# Tuning a nanobody against an HMA domain-containing protein

The target is an HMA domain-containing protein: MDGHGNTHRTGARPMSTTVFAVDGMSCGHCEKTVSAGLAVLPGVTAVTADAKAGRVTVTGDVDEAGVRAAVDEAGFVLTGRV

The starting nanobody is: QVQLVESGGGLVQPGGSLRLSCAASGFSIADLPGYTIGWFRQAPGQGLEAVAAIFGLTGAIYYADSVKGRFTISRDNSKNTLYLQMNSLRAEDTAVYYCAALRRKYDSPRRGDSYWGQGTLVTVSS

Folding the sequences together gives this model.
Amino acid sequence: MDGHGNTHRTGARPMSTTVFAVDGMSCGHCEKTVSAGLAVLPGVTAVTADAKAGRVTVTGDVDEAGVRAAVDEAGFVLTGRV
Amino acid sequence: QVQLVESGGGLVQPGGSLRLSCAASGFSIADLPGYTIGWFRQAPGQGLEAVAAIFGLTGAIYYADSVKGRFTISRDNSKNTLYLQMNSLRAEDTAVYYCAALRRKYDSPRRGDSYWGQGTLVTVSS
């Protein structure tokens, strides 16, 4: 983690949160599948998927190309960034 | 049909240890070049975090930064069972822990499918 605590203290740099539009999710099982595929990507600390909204929220420092590849491997389509 | 059954969760004090087990049936964990098998957790109101995983294609092991040095993933192929040894537990480790197998095979008709246990609750309470 670059940046530091006091002085700025502080503080540590906040984690990025990015929302992606994902097509093809239809159920809670789909949410788990895509979330797990993204959660193992370097830099990701948390994933929330909402199949009803067609959205996936990724916490961490991510590369969109890596996210697109993981979403494709999970069986869905990344349609954009929200 | 693939089944994953977790056990070993419970209430433990900070600094304590637990060992989670995941008994697999319907496939062999030793024979997973197309799968990643691992442990994921979710605390109330939080997103899913990958805790530790074994990538079947390469054999590489992933650990979340938050658990490195404290948790160890392992498997016993003769029992078809995946383990997570959790040491030096902290309150922030409180979550439902899931065992999961994620399909990575390109040529599968259902690319990206996943198999999940029901979850086992770990509570670390001071």

All structures and binding effects here are model predictions, not experimental findings.

## CDR3 and the target helix around H29 and T33

Trial 1 is Y62I/L102M/D113T/S114D, after which the binder is predicted to show a large loss in affinity relative to the start. Originally, CDR3 residues D113 and S114 both hydrogen-bond to target H29, and S114 also bonds to and rests against target T33. Binder L102 lies on target A36, while Y62 in CDR2 only grazes the surface. The mutant cannot be placed reliably, and no single mutation can be blamed.

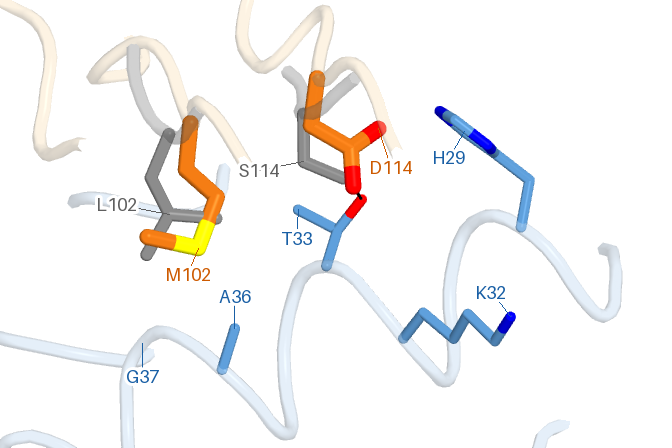
S114D and L102M near target H29, T33 and A36, with old side chains in gray, new ones in orange and target residues in blue. Throughout, dashed lines are the polar contacts of just the one model drawn; a bond that most other predictions lack is treated as absent in the text.

With F55V/S114N in trial 2, predicted binding suffers badly against the starting design. Valine shrinks the CDR2 side chain that covers target V40, and asparagine enlarges the one against target T33. Either could spoil the fit, but there is no dependable complex to inspect.

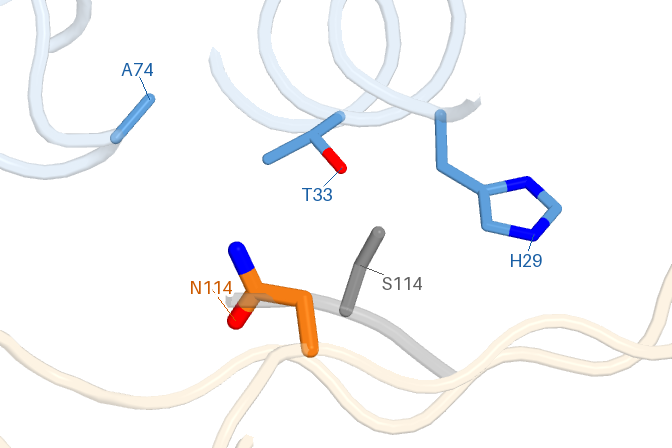
S114N beside target H29, T33 and A74.

The D113P variant of trial 3 is expected to lose much of the starting affinity. Proline cannot make the aspartate's hydrogen bond to target H29, and neighboring S114 loses its bond to target T33, perhaps because proline constrains the loop's backbone. New framework contacts, Y98 with target K32 and W116 with target T33, do not compensate.

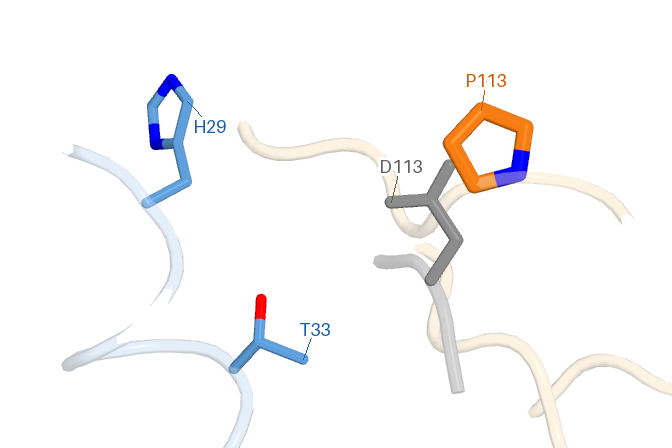
D113P with target H29 and T33.

Trial 4 checks R104H/S114G, and predicted affinity is down from the start. Binder R104's salt bridge with target E73 becomes a hydrogen bond from the mostly neutral histidine. Glycine, lacking serine's hydroxyl, only brushes target H29 and T33, and binder D113 lets go of H29. Binder W116 picks up contacts with both target residues, apparently too little to offset the losses.

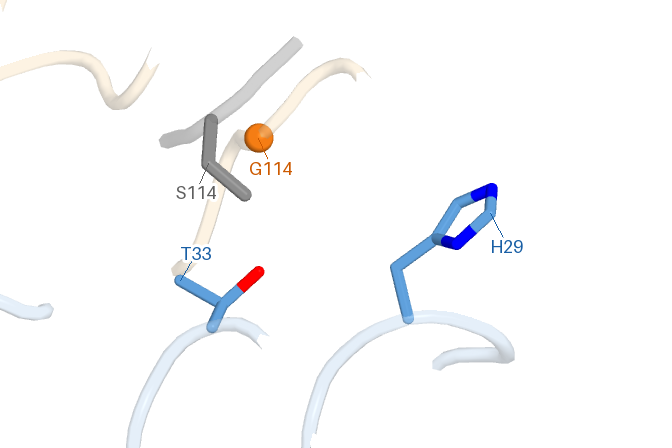
S114G with target H29 and T33.

After S114L alone, in trial 5, modelled affinity falls far below the start. Leucine cannot replace serine's side-chain hydrogen bond to target T33, and it needs much more room. No reliable binding arrangement emerges, so crowding is only a plausible explanation.

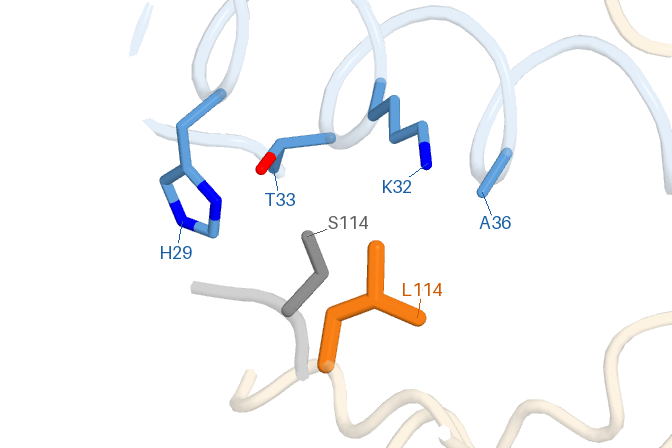
S114L among target H29, K32, T33 and A36.

As for R111I in trial 6, predicted binding suffers relative to the start. Isoleucine settles against target loop residue G75, which the arginine hardly reached. Binder K105 also gains contact with target D72, and binder W116 with target T33. The lost hydrogen bond from binder D113 to target H29 may outweigh these additions.

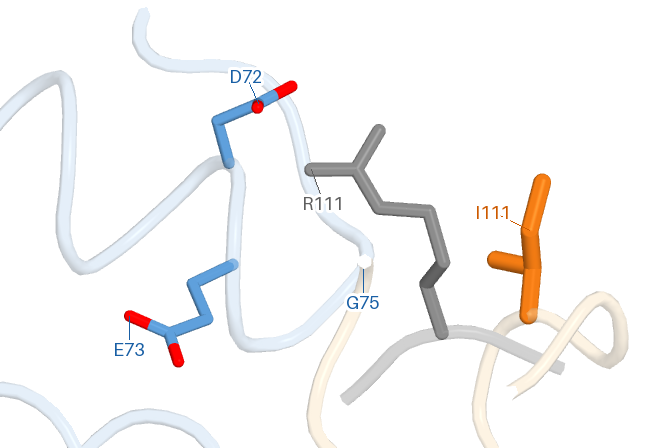
R111I near target D72, E73 and G75.

Trial 7's S114T variant is predicted to lose a great deal of affinity, so the start remains the best design so far. Threonine keeps a hydroxyl and still lies against target T33, yet the serine's hydrogen bonds to target H29 and T33 disappear, as does binder D113's to H29. That one added methyl group does this suggests a very tight fit.

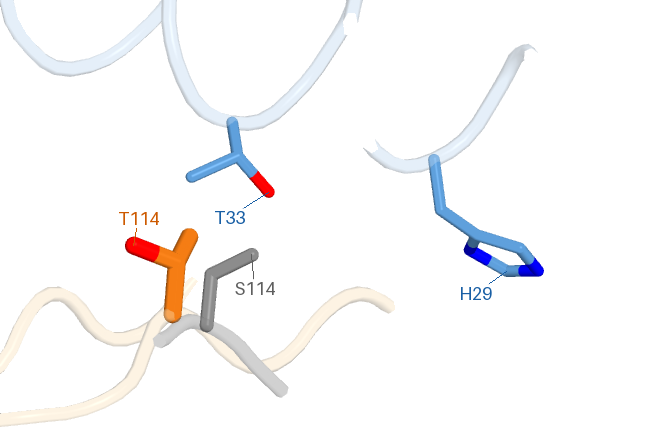
S114T with target H29 and T33.

## Target V40 and the acidic pair D72 and E73

Trial 8 checks F55Y, and predicted affinity is up on the start. Tyrosine preserves the aromatic ring against target V40 and adds a hydrogen bond to that residue's backbone, a natural partner for the new hydroxyl. In CDR3, G112 also gains a backbone hydrogen bond with target A74. Both bonds may contribute, and F55Y is carried forward.

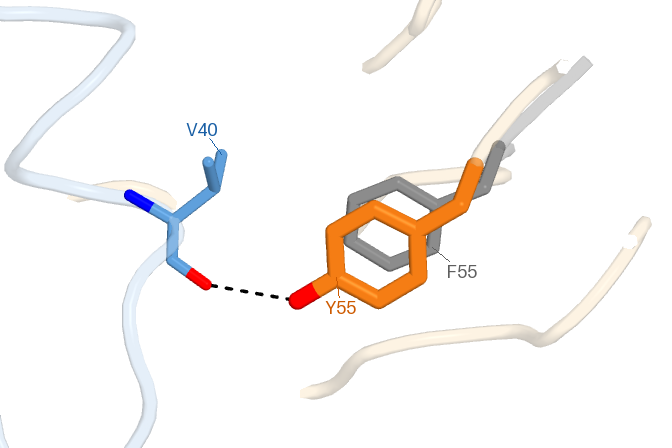
F55Y beside target V40.

After S28R/K105R in trial 9, the binder is expected to show a loss in affinity relative to the F55Y design. Position 28 in CDR1 has no lasting target contact either way. Unlike the lysine, R105 engages the target, with a salt bridge to D72, hydrogen bonds to D72 and E73, and packing against E73. However, binder R104 loses its salt bridge to target E73, so the new interactions may come at the price of a more useful one.

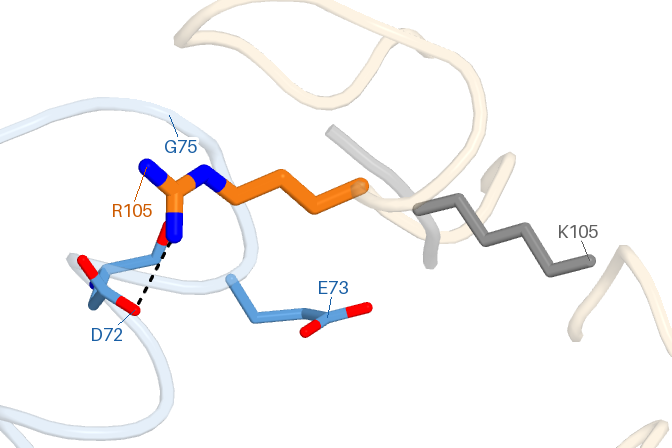
K105R near target D72, E73 and G75.

With S28R/L57D/K105R/D107S in trial 10, predicted binding improves over the F55Y design. R105 makes the same contacts with target D72 and E73 as before, but now binder R104 keeps its salt bridge, while binder G112 loses its bond to target A74.

The difference from trial 9 is L57D in CDR2 and D107S in CDR3. Neither position steadily touches the target, so any effect is probably indirect. Removing an aspartate might free the nearby arginines to face the acidic pair, but the two mutations are not tested separately. All four join F55Y in the best design so far.

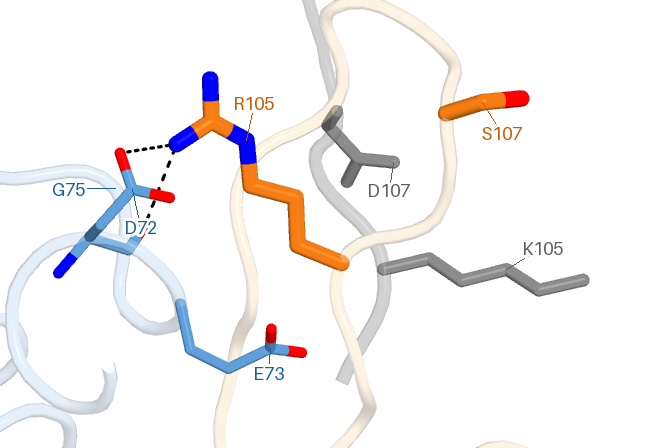
K105R and D107S near target D72, E73 and G75.

The P33T/P109S/R111G/S114T variant of trial 11 is predicted to bind far more weakly than that design. Binder positions 33 and 109 have no stable target contact before or after. Glycine gives up R111's packing on target G75, and T114 again fails to make serine's hydrogen bonds. Binder R105 also loses its salt bridge to target D72, and binder D113 its bond to target H29. Trial 7 makes S114T a likely contributor.

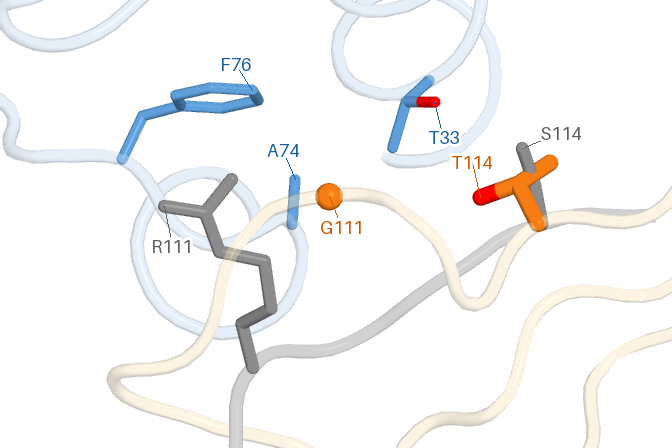
R111G and S114T near target T33, A74 and F76, with the old binder laid onto the new pose.

## Packing against target V40, T33 and A74

Trial 12 checks A53W/G112M, and predicted affinity is up on the best design so far. In CDR2, tryptophan presses against target V40, which alanine scarcely reached. In CDR3, methionine keeps glycine's backbone hydrogen bond with target E73 and lays a flexible, nonpolar side chain across target T33 and A74.

The added packing seems to outweigh the loss of binder Y55's hydrogen bond to target V40, and of binder R105's salt bridge to target D72 and hydrogen bond to E73. Both mutations are carried forward.

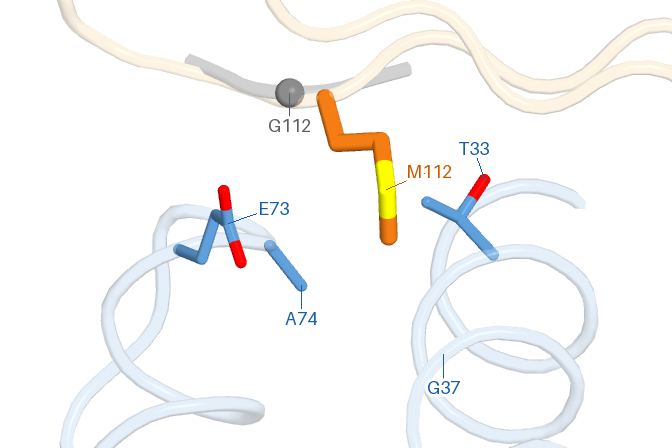
G112M among target T33, G37, E73 and A74.

After W53A/S114D in trial 13, the binder shows a large predicted loss against the trial 12 design. Alanine gives up the contact with target V40, and framework L48 comes away from target A36. D114 still bonds to and touches target T33, so its contacts reveal no defect, though a charge in this close-fitting spot could be costly.

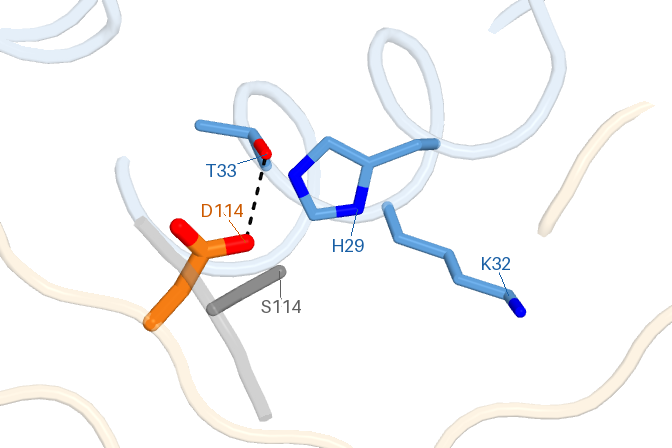
S114D beside target H29, K32 and T33.

In trial 14, with W53A/Y106G/M112G/S114D, predicted binding suffers severely against the same design. This removes both side chains added in trial 12, strips a tyrosine that skims target E73, and again puts aspartate at the position facing target T33. With no trustworthy placement of the variant, the damage cannot be traced to particular contacts.

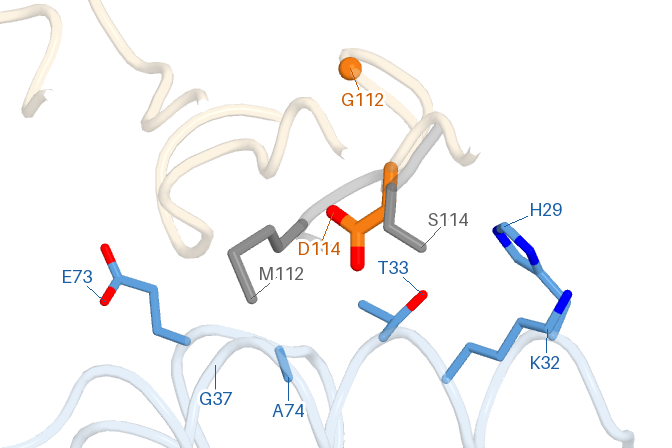
M112G and S114D near target H29, T33, E73 and A74, with the variant laid onto the earlier design's pose.

Trial 15's W53V/R104M variant is expected to lose affinity relative to the best design so far. Valine is hydrophobic but short, and only brushes target V40. Methionine lies against target E73 as arginine did, but has no charge for the salt bridge. Either loss could matter, even though binder Y55 regains its hydrogen bond and binder M112 reaches target G37.

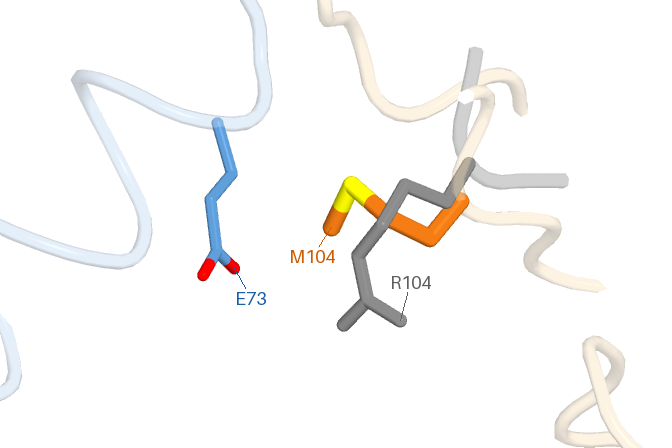
R104M beside target E73.

Trial 16 checks W53A alone, and predicted affinity is down from the best design so far. Position 53 loses contact with target V40, and the return of binder Y55's bond to the V40 backbone does not make up for it. This isolates a benefit from the tryptophan. The drop is smaller than in trial 13, which implies that S114D does additional harm there.

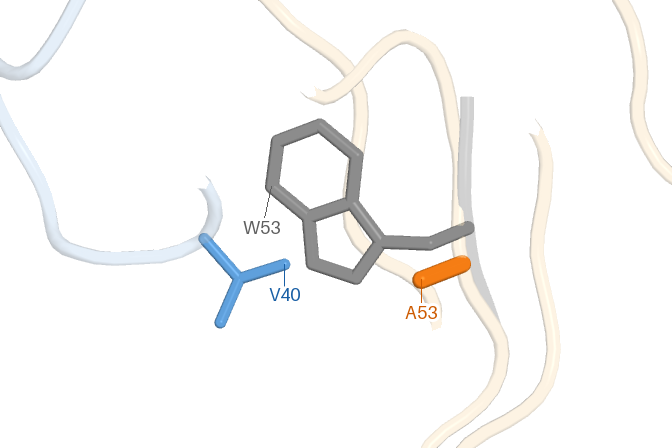
W53A beside target V40.

## Across the interface, from target A36 to E73

After L102N in trial 17, computed affinity falls far below that of the trial 12 design. Leucine sits against the methyl group of target A36, whereas asparagine hardly touches it. Framework F40, L48 and W116 gather around the same alanine, so a polar amide probably disrupts a shared hydrophobic patch.

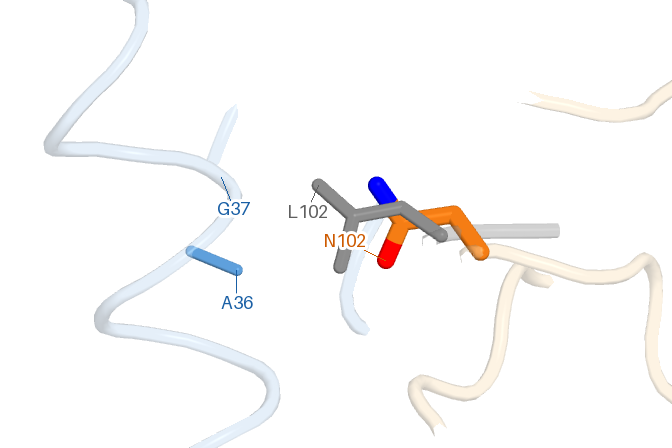
L102N near target A36 and G37.

As for Y55M in trial 18, predicted binding is essentially unaffected, and the best design so far keeps its tyrosine. With W53 present, binder Y55 only grazes target V40, and methionine makes no persistent contact. There seems to be little left to lose here, which suggests that a position's value can change with its neighbors.

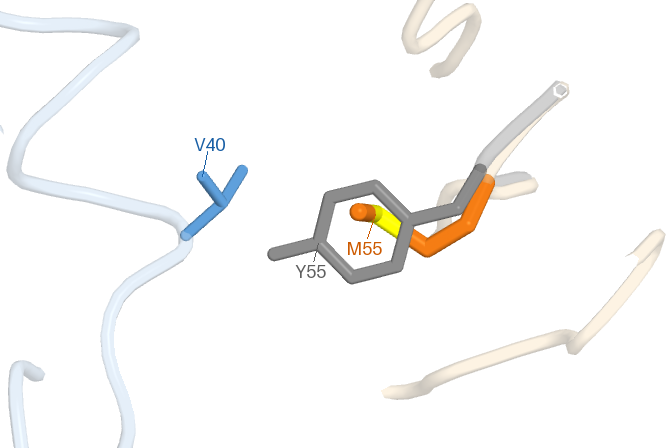
Y55M beside target V40.

The R104K/R110K/R111K/S114R variant of trial 19 is predicted to lose affinity heavily against the best design so far. The lysines preserve charge at R104, which pairs with target E73, and at R110 and R111, which skim the target around G75. S114R puts a long, charged side chain where serine fits against target T33. Earlier trials make it the main suspect, but it is not isolated and the complex cannot be modelled with confidence.

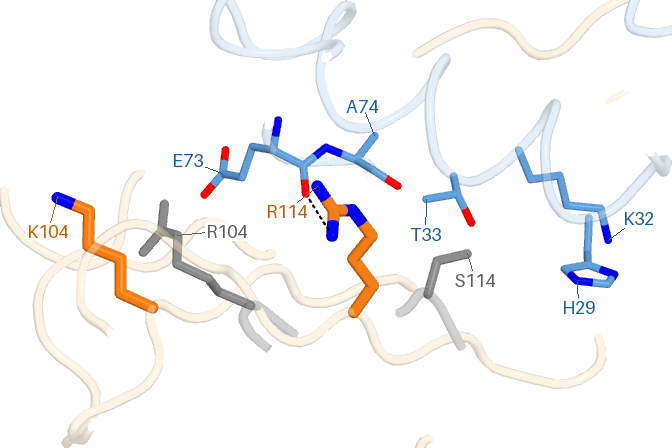
S114R and R104K near target H29, T33, E73 and A74.

## What this target wants from a binder

The overall best is the trial 12 design, S28R/A53W/F55Y/L57D/K105R/D107S/G112M. It has a confidently modelled interface and is predicted to bind far better than the start.

Its sequence is: QVQLVESGGGLVQPGGSLRLSCAASGFRIADLPGYTIGWFRQAPGQGLEAVAWIYGDTGAIYYADSVKGRFTISRDNSKNTLYLQMNSLRAEDTAVYYCAALRRRYSSPRRMDSYWGQGTLVTVSS

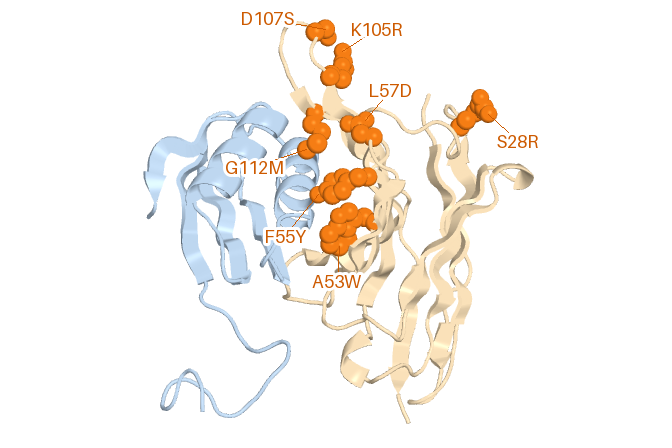
The whole final complex, with the target in pale blue, the binder in pale orange and side chains that differ from the start as orange spheres.

The predictions favor hydrophobic cover over the target helix carrying A36, A39 and V40. Framework F40, L48, A50 and W116 supply much of it, and L48 also pairs its backbone with target V47, although no trial mutates these four. Leucine at binder position 102 and a large aromatic at 53 complete the patch.

In CDR3, they favor serine at 114 for a close, hydrogen-bonded fit to target T33. Arginine at 104 suits target E73, and methionine at 112 spans target T33 and A74, though neither is tested alone. Binder position 55 tolerates methionine once W53 is present.

The changes to avoid, by these predictions, are anything larger than serine at 114, proline at 113, a polar residue like asparagine at 102 and a small side chain at 53. New contacts with the target's acidic pair appear worthwhile when the salt bridge from binder R104 to target E73 survives.